Interviewer: The target is a polymerase nucleotidyl transferase domain-containing protein from Eubacteriales, possibly just one domain of it, and the binder is an 84-residue minibinder.

Target sequence: MLNIETIKTKAVPIFKNYGVNQAYIFGSFARGEQNQDSDIDFLIEYDPNADFTLFELVELKYALEEAFHRKVDVVTQGALSKYIRPYVLKDRKAIM

Starting binder: MSREERLLKALEEFYKKLEEKGDLNEAKETVKEIIKDIKESKGSPEEKKILREDLKELAKIAVDVEDFEEFKKKVREIIEKKKQ

Backbone model:
């Protein structure tokens, strides 16, 4: 079964290639409740001076999906809704 | 019609839909779908680079902005800048 250490090993180089400077896993993988069909949920922070746009976010999502062979959601700090933010911050675990 | 005129017309149509529907998540999903279409198109790498540059400002606000009224305002600003 895929675990946080394997996710970290594969994901960190990809995040660095896209200029991500902080990343967390949240959701089922962070809570240890994942199954073989579980999405991997990442929360990221990018360098505000980097040329990071929605193009990079979409490409990052696809690169991670190819690496892990499953659906990946990538959420930025600015995109967290006020309604879900407390739940994400409660669950998150830093991976870089 | 020139590429620039087509872009401006598409941005005006996008803005009109924002005013009619009023949903930030739907607006961002629309931009994501455009980006996906560009990635999946049969165009040359150079053509895709041009399209990416055309949409760079829209793609930046789509990742940065979390407020719908601010998003609409910035789309309007992009449109007005391109008219000049």
């Amino acid at each position: 079964m895929l675990n946080i250490e394997t996710i970290k090993t594969k994901a960190v180089p990809i995040f660095k290639n896209y200029g991500v400077n902080q990343a967390y896993i949240f959701g089922s993988f962070a809570r240890g409740e994942q199954n073989q069909d579980s999405d991997i949920d990442f929360l990221i922070e990018y360098d505000p001076n980097a040329d990071f746009t929605l193009f990079e976010l979409v490409e990052l999502k696809y690169a991670l999906e190819e690496a892990f062979h499953r659906k990946v959601d990538v959420v930025t700090q600015g995109a967290l809704s006020k309604y879900i933010r407390p739940y994400v911050l409660k669950d998150r675990k830093a991976i870089m | 019609m020139s590429r620039e005129e087509r872009l401006l017309k598409a941005l005006e149509e996008f803005y009109k839909k924002l005013e009619e529907k009023g949903d930030l998540n739907e607006a961002k999903e629309t931009v994501k779908e455009i980006i996906k279409d560009i990635k999946e198109s049969k165009g040359s790498p150079e053509e895709k680079k041009i399209l990416r540059e055309d949409l760079k400002e829209l793609a930046k606000i789509a990742v940065d902005v979390e407020d719908f009224e601010e998003f609409k305002k910035k789309v309007r600003e992009i449109i007005e800048k391109k008219k000049q």

Where do they meet?

Designer: Binder helices 2 and 3 face a target helix bearing L54, F55, E56, V58, E59 and Y62. The site also takes in the preceding loop, strand residues Y46 and T76, and nearby G78 and A79. Every structure and outcome here is computed, not measured.

Interviewer: Each trial mutates the incumbent, the best binder so far, and is compared with it. Binder K60 hydrogen-bonds to the backbone of target F52 and rests against T53. Does K60M make the binder less effective?

Designer: Yes, it is predicted to be less effective, and no reliable pose emerges. Methionine keeps a long chain but cannot donate that hydrogen bond, which may be the cost.

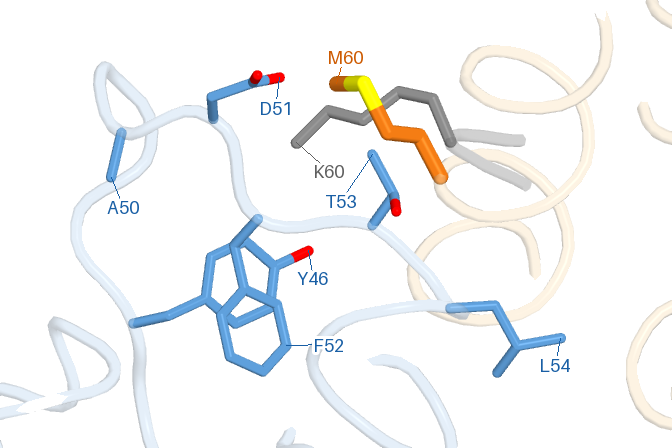
K60M overlaid on the earlier pose near target F52 and T53, with the old side chain gray, the new one orange and target residues blue. The close-ups each come from a single predicted structure, whose polar contacts are dashed; the description keeps to bonds found in a majority of the models.

Interviewer: Binder A59 sits against target L54 and F55, with a backbone-to-backbone hydrogen bond to L54. What does A59M do to affinity?

Designer: It lowers predicted affinity sharply, leaving the binder's placement uncertain. Where backbones approach this closely, there is probably no room for methionine.

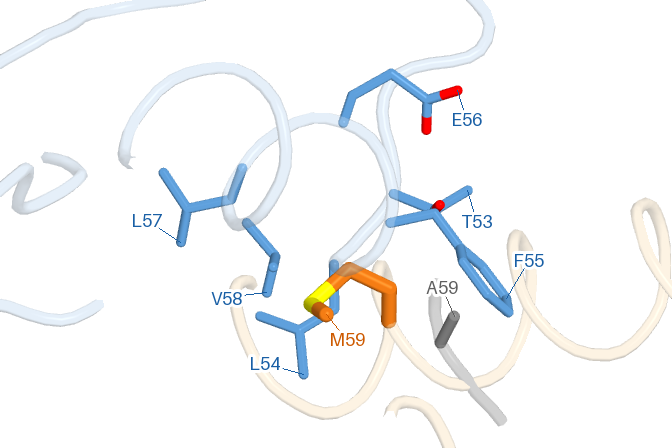
A59M overlaid on the earlier pose beside target L54 and F55.

Interviewer: Binder V63, on helix 3, nestles against target F52, T53 and L54. Does V63F hurt or help?

Designer: It hurts predicted binding, and there is no trustworthy pose to inspect. Both side chains are hydrophobic, so I suspect the ring is too bulky for the space valine fills.

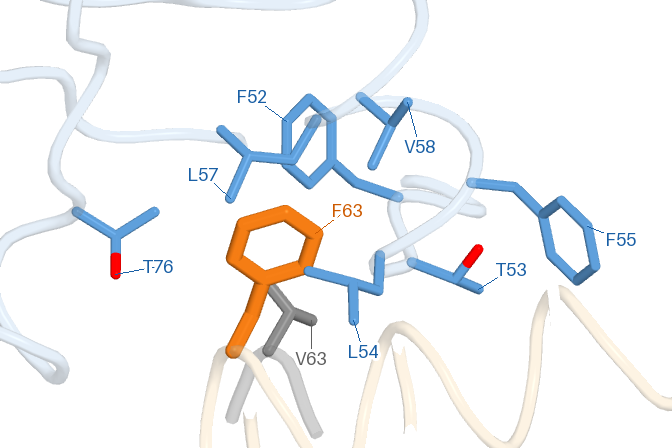
V63F overlaid on the earlier pose among target F52, T53 and L54.

Interviewer: Binder K28, on helix 2, only grazes target L54. With K28R, does binding drop?

Designer: No, predicted binding climbs substantially, and this becomes the incumbent. R28 lies against target A79, while binder I38 loses contact with target F55. Arginine keeps the positive charge, and its longer reach and flat tip may let it settle on this edge of the site.

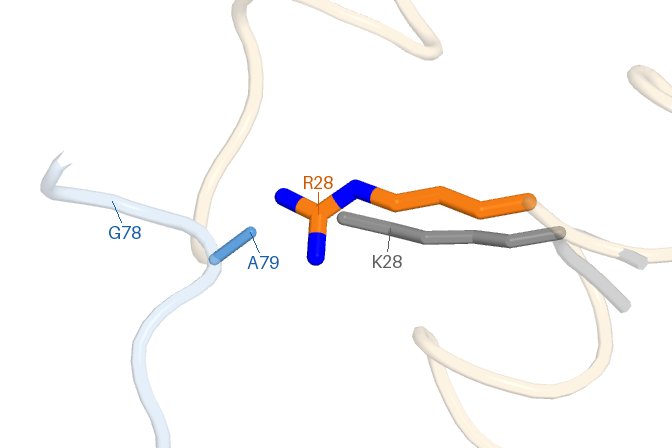
K28R with target G78 and A79.

Interviewer: Binder I35, also on helix 2, touches target L54, F55 and V58. Is I35V predicted to be the better binder?

Designer: No, it is predicted worse. Valine keeps those partners but, being a carbon smaller, probably fills the hydrophobic patch less snugly. Elsewhere, binder K32 leaves target L54, although binder I38 regains target F55 and binder E40 hydrogen-bonds to target Y62.

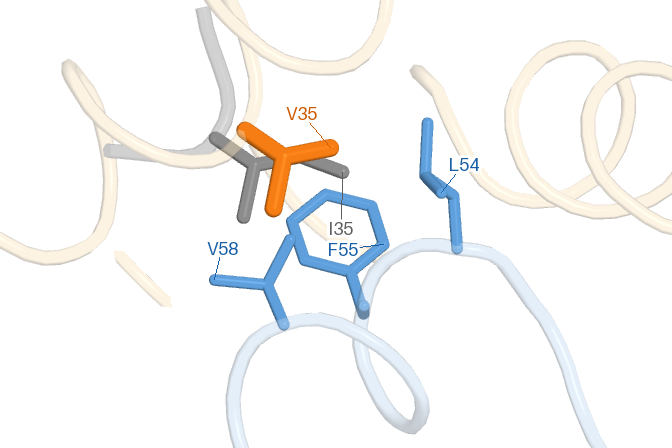
I35V against target L54, F55 and V58.

Interviewer: Next door, binder K36 just brushes target Y62. Does K36W render the binder less effective?

Designer: Yes, far less effective in the prediction. Tryptophan does lie against target Y62, so the contacts don't explain the loss. An added aromatic contact is no guarantee of improvement.

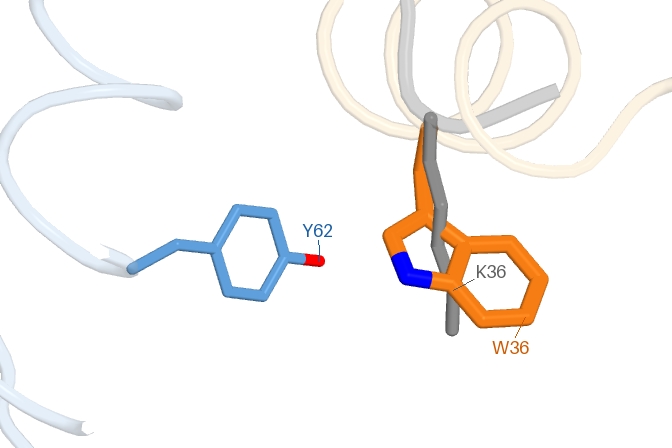
K36W beside target Y62.

Interviewer: Binder G43 is in a loop and has no lasting contact with the target. What does G43L do to affinity?

Designer: It greatly lowers modelled affinity. Leucine finds no steady partner either, but the interface shifts. Binder K60 loses hydrogen bonds to the backbone of target P48 and A50, and binder A62 leaves target L54. Binder V63 adds contacts with target L57 and T76, and binder D64 with target Y46. Glycine may permit a turn that positions the helices.

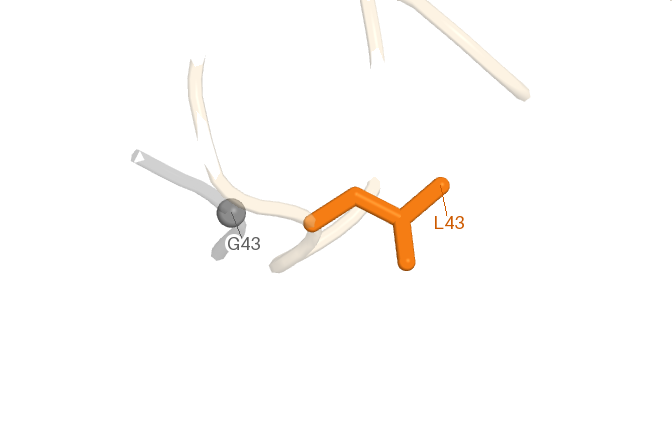
G43L, with no target residue close enough to draw.

Interviewer: Back to binder A59, close against target L54 and F55. Does A59G hurt or help?

Designer: It hurts predicted binding badly, and no dependable pose results. Glycine removes the methyl group and tends to loosen helices. Taken with A59M, this suggests alanine is small enough to fit while still supporting the helix and its packing.

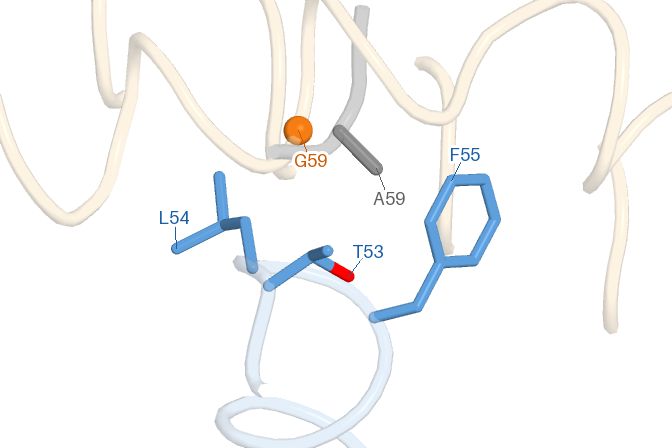
A59G with target T53, L54 and F55.

Interviewer: Binder K83, on helix 4, has no regular partner on the target. Does binding drop with K83L?

Designer: No, predicted binding holds about steady. Leucine also stays clear of the interface, which probably explains the indifference. The incumbent keeps K83.

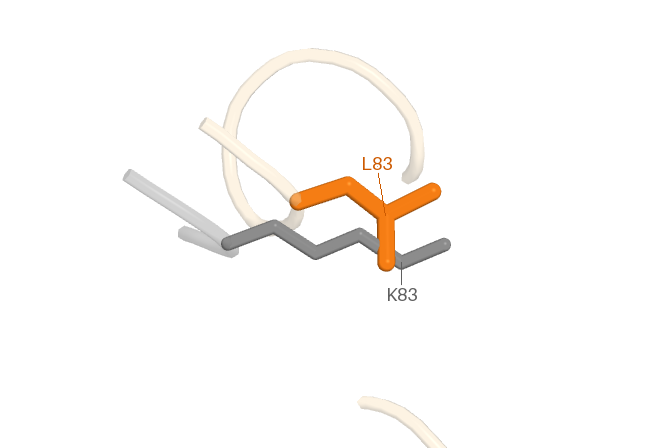
K83L, with no target residue within drawing range.

Interviewer: Binder R52, on helix 3, leans on target F55 and forms salt bridges with target E56 and E59. Is R52E predicted to bind better?

Designer: No, it is predicted far worse. Glutamate still touches target F55, but the salt bridges vanish, as do the contacts of binder K39 with target Y62 and binder A59 with target L54. The target's glutamates probably repel the new negative charge.

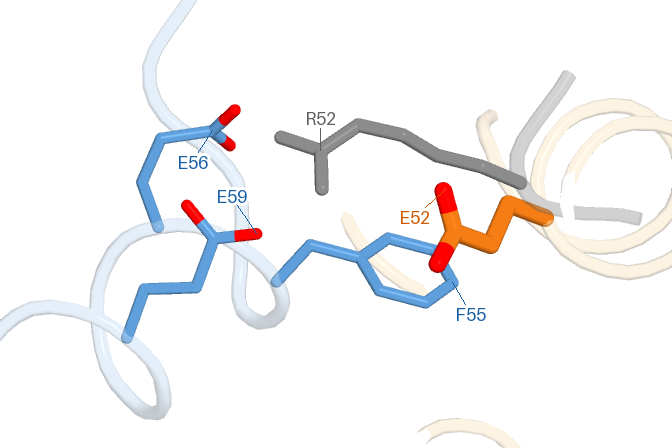
R52E facing target F55, E56 and E59.

Interviewer: In the incumbent, binder K60 hydrogen-bonds to the backbone of target P48, A50 and F52, and touches T53. Does K60A make the binder less effective?

Designer: Yes, it is expected to be much less effective, and its pose is unresolved. Lysine's amino group suits a loop presenting backbone carbonyls. Alanine, like methionine, offers them no side-chain donor, which likely explains both results.

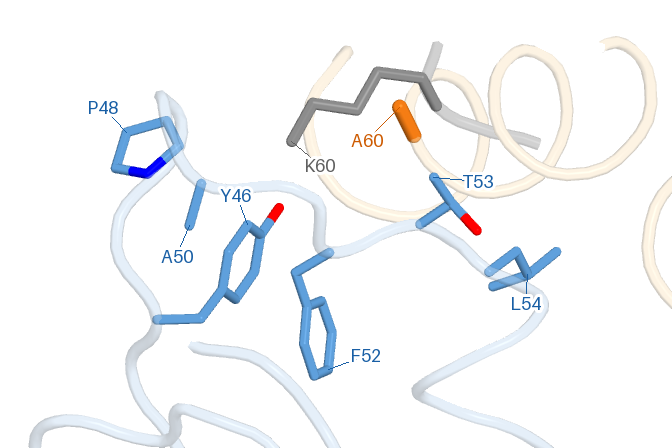
K60A overlaid on the earlier pose near target P48, A50, F52 and T53.

Interviewer: Binder K32, on helix 2, lies along target L54 and V58. What does K32Y do to affinity?

Designer: It lowers computed affinity steeply. Tyrosine keeps target V58 and reaches K61, but gives up L54. Binder E40 gains a hydrogen bond to target Y62, while binder K60 loses those to target P48 and A50, and binder V63 its backbone bond to target Y46. The ring may nudge the binder away from the target loop.

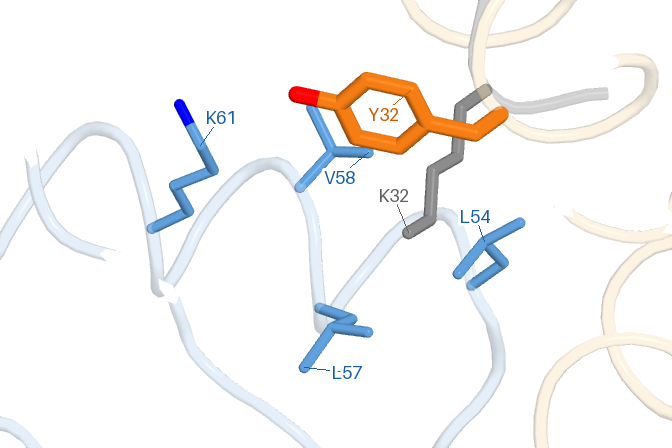
K32Y among target L54, V58 and K61.

Interviewer: Binder K56, on helix 3, forms a salt bridge with target D51. Does K56S hurt or help?

Designer: It hurts considerably in the prediction. Serine merely skims target T53, and binder A59 loses its packing against target L54. A short, neutral side chain cannot replace the charge pair, which is the likely cause.

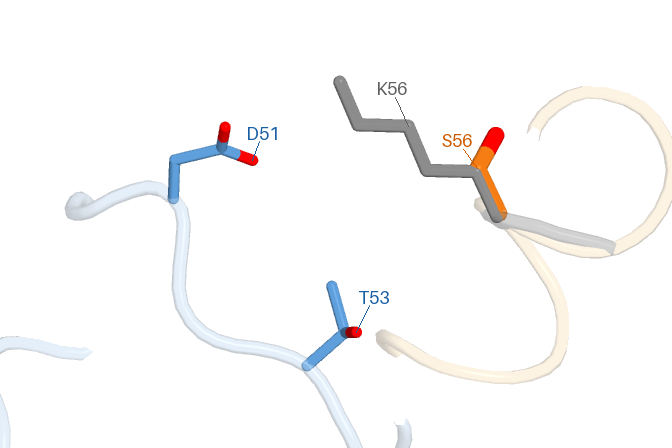
K56S with target D51 and T53.

Interviewer: Binder E40, on helix 2, makes only glancing contact with target Y62. Does binding drop with E40L?

Designer: Yes, predicted binding drops a long way, and leucine holds no steady target contact. Glutamate can hydrogen-bond to target Y62 in some variants, so losing that option may matter, but the contacts hardly account for so large a fall.

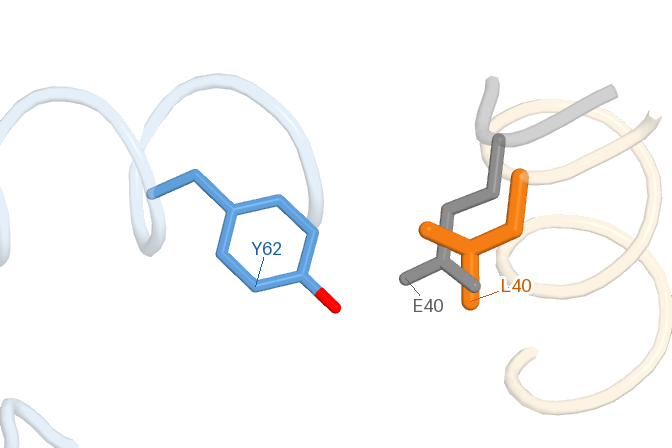
E40L near target Y62.

Interviewer: Return to binder R52, which touches target F55 and pairs with E56 and E59. Is R52F predicted to be the better binder?

Designer: No, it is predicted much worse, with no convincing placement. Phenylalanine and glutamate both remove the positive charge, so pairing with the acidic patch seems to matter beyond any packing against target F55.

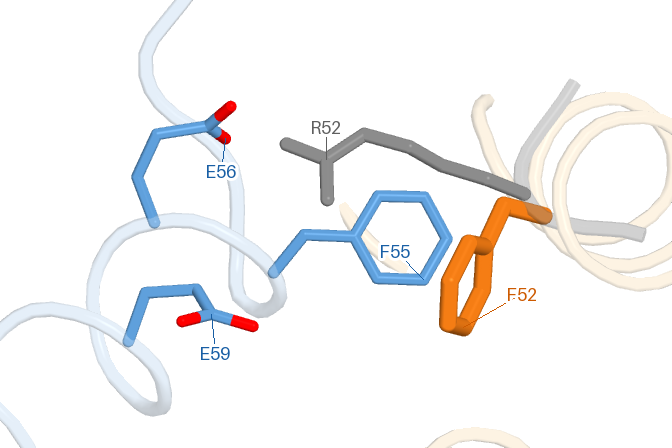
R52F overlaid on the earlier pose by target F55, E56 and E59.

Interviewer: Binder K60 donates hydrogen bonds to the target loop's backbone. Does K60R render the binder less effective?

Designer: Yes, it is modelled as less effective. Arginine still touches target T53, but trades the backbone bonds for a salt bridge with target D51. Binder V63 also loses its hydrogen bond and packing with target Y46. Charge alone appears insufficient: lysine's compact tip probably fits the carbonyls better.

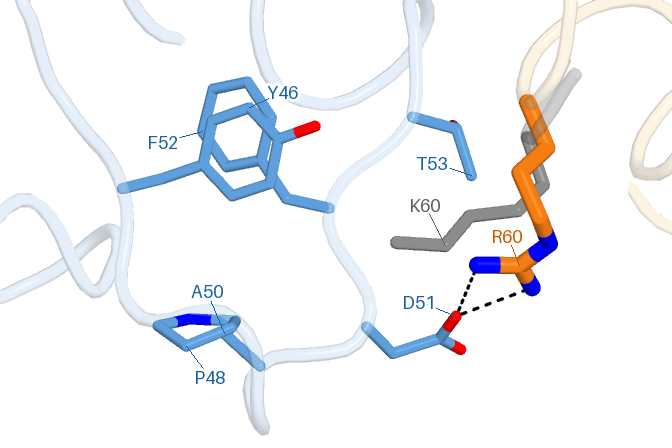
K60R with target P48, A50, D51, F52 and T53.

Interviewer: Binder E66, in a loop, rests on target G78. What does E66L do to affinity?

Designer: It lowers predicted affinity. Leucine touches the same glycine, so the contacts give no explanation. Perhaps this edge position suits a polar side chain.

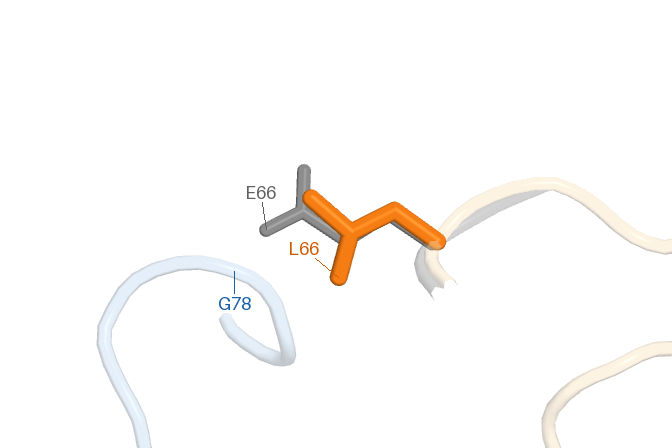
E66L beside target G78.

Interviewer: Binder K39, on helix 2, lies against target Y62. Does K39L hurt or help?

Designer: It helps predicted binding, and joins K28R in the incumbent. Leucine keeps target Y62 and adds V58, while binder E40 gains a hydrogen bond to target Y62. A branched, nonpolar side chain probably covers this end of the hydrophobic patch better than lysine does.

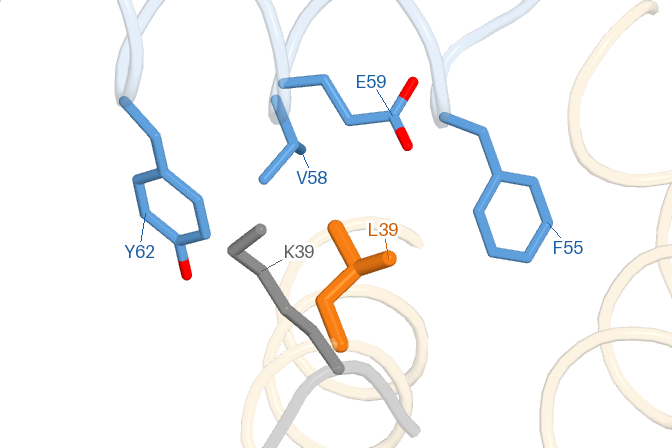
K39L with target V58 and Y62.

Interviewer: Binder V65, in the loop after helix 3, has no persistent target contact. Does binding drop with V65T?

Designer: No, predicted binding stays about level, so the incumbent keeps valine. Threonine grazes target G78. Binder V63 swaps its contacts with target Y46 for packing against target L57 and a backbone hydrogen bond to T76, while binder D64 settles against target Y46. These changes may roughly cancel.

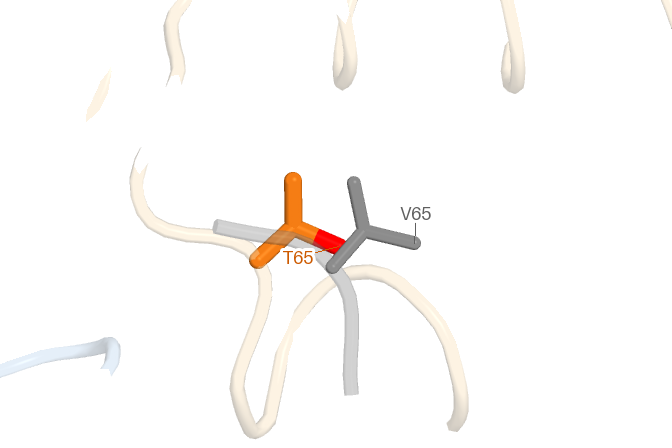
V65T, with no target residue near enough to show.

Interviewer: Which design comes out best overall?

Designer: K28R+K39L, which is predicted to bind far better than the start and has a confidently modelled interface.

Final binder: MSREERLLKALEEFYKKLEEKGDLNEARETVKEIIKDILESKGSPEEKKILREDLKELAKIAVDVEDFEEFKKKVREIIEKKKQ

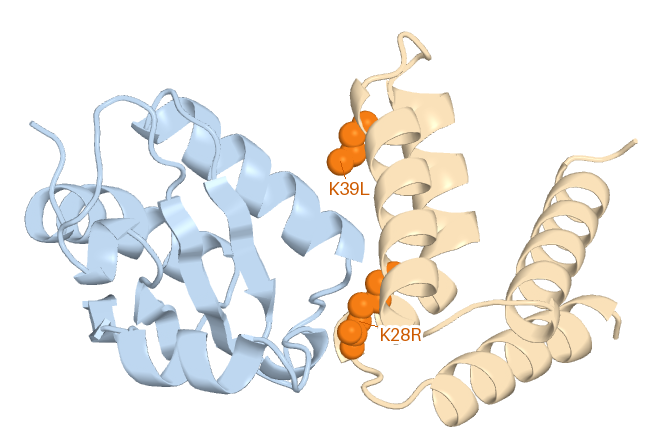
The final complex, with the target pale blue, the binder pale orange and the K28R+K39L side chains as orange spheres.

Interviewer: What does this target want from a binder?

Designer: The predictions favor a closely fitted hydrophobic face over target L54, F55 and V58. On the binder, that means isoleucine at 35, alanine at 59, valine at 63 and leucine at 39, which extends the face to target Y62. Binder V31, I38, L55 and A62 also line it, though no trial tests them.

Around that face, they favor specific basic residues on the binder: arginine at 52 for target E56 and E59, lysine at 56 for target D51, lysine at 60 for the target loop's backbone, and arginine at 28 against target A79.

They argue against aromatic bulk at binder positions 32, 36 and 63, shrinking 35, resizing 59, removing the charge at 52 or 56, and replacing lysine 60, even with arginine. Leucine is favored at 39, where it meets a nonpolar surface, but disfavored in place of binder E40, G43 or E66.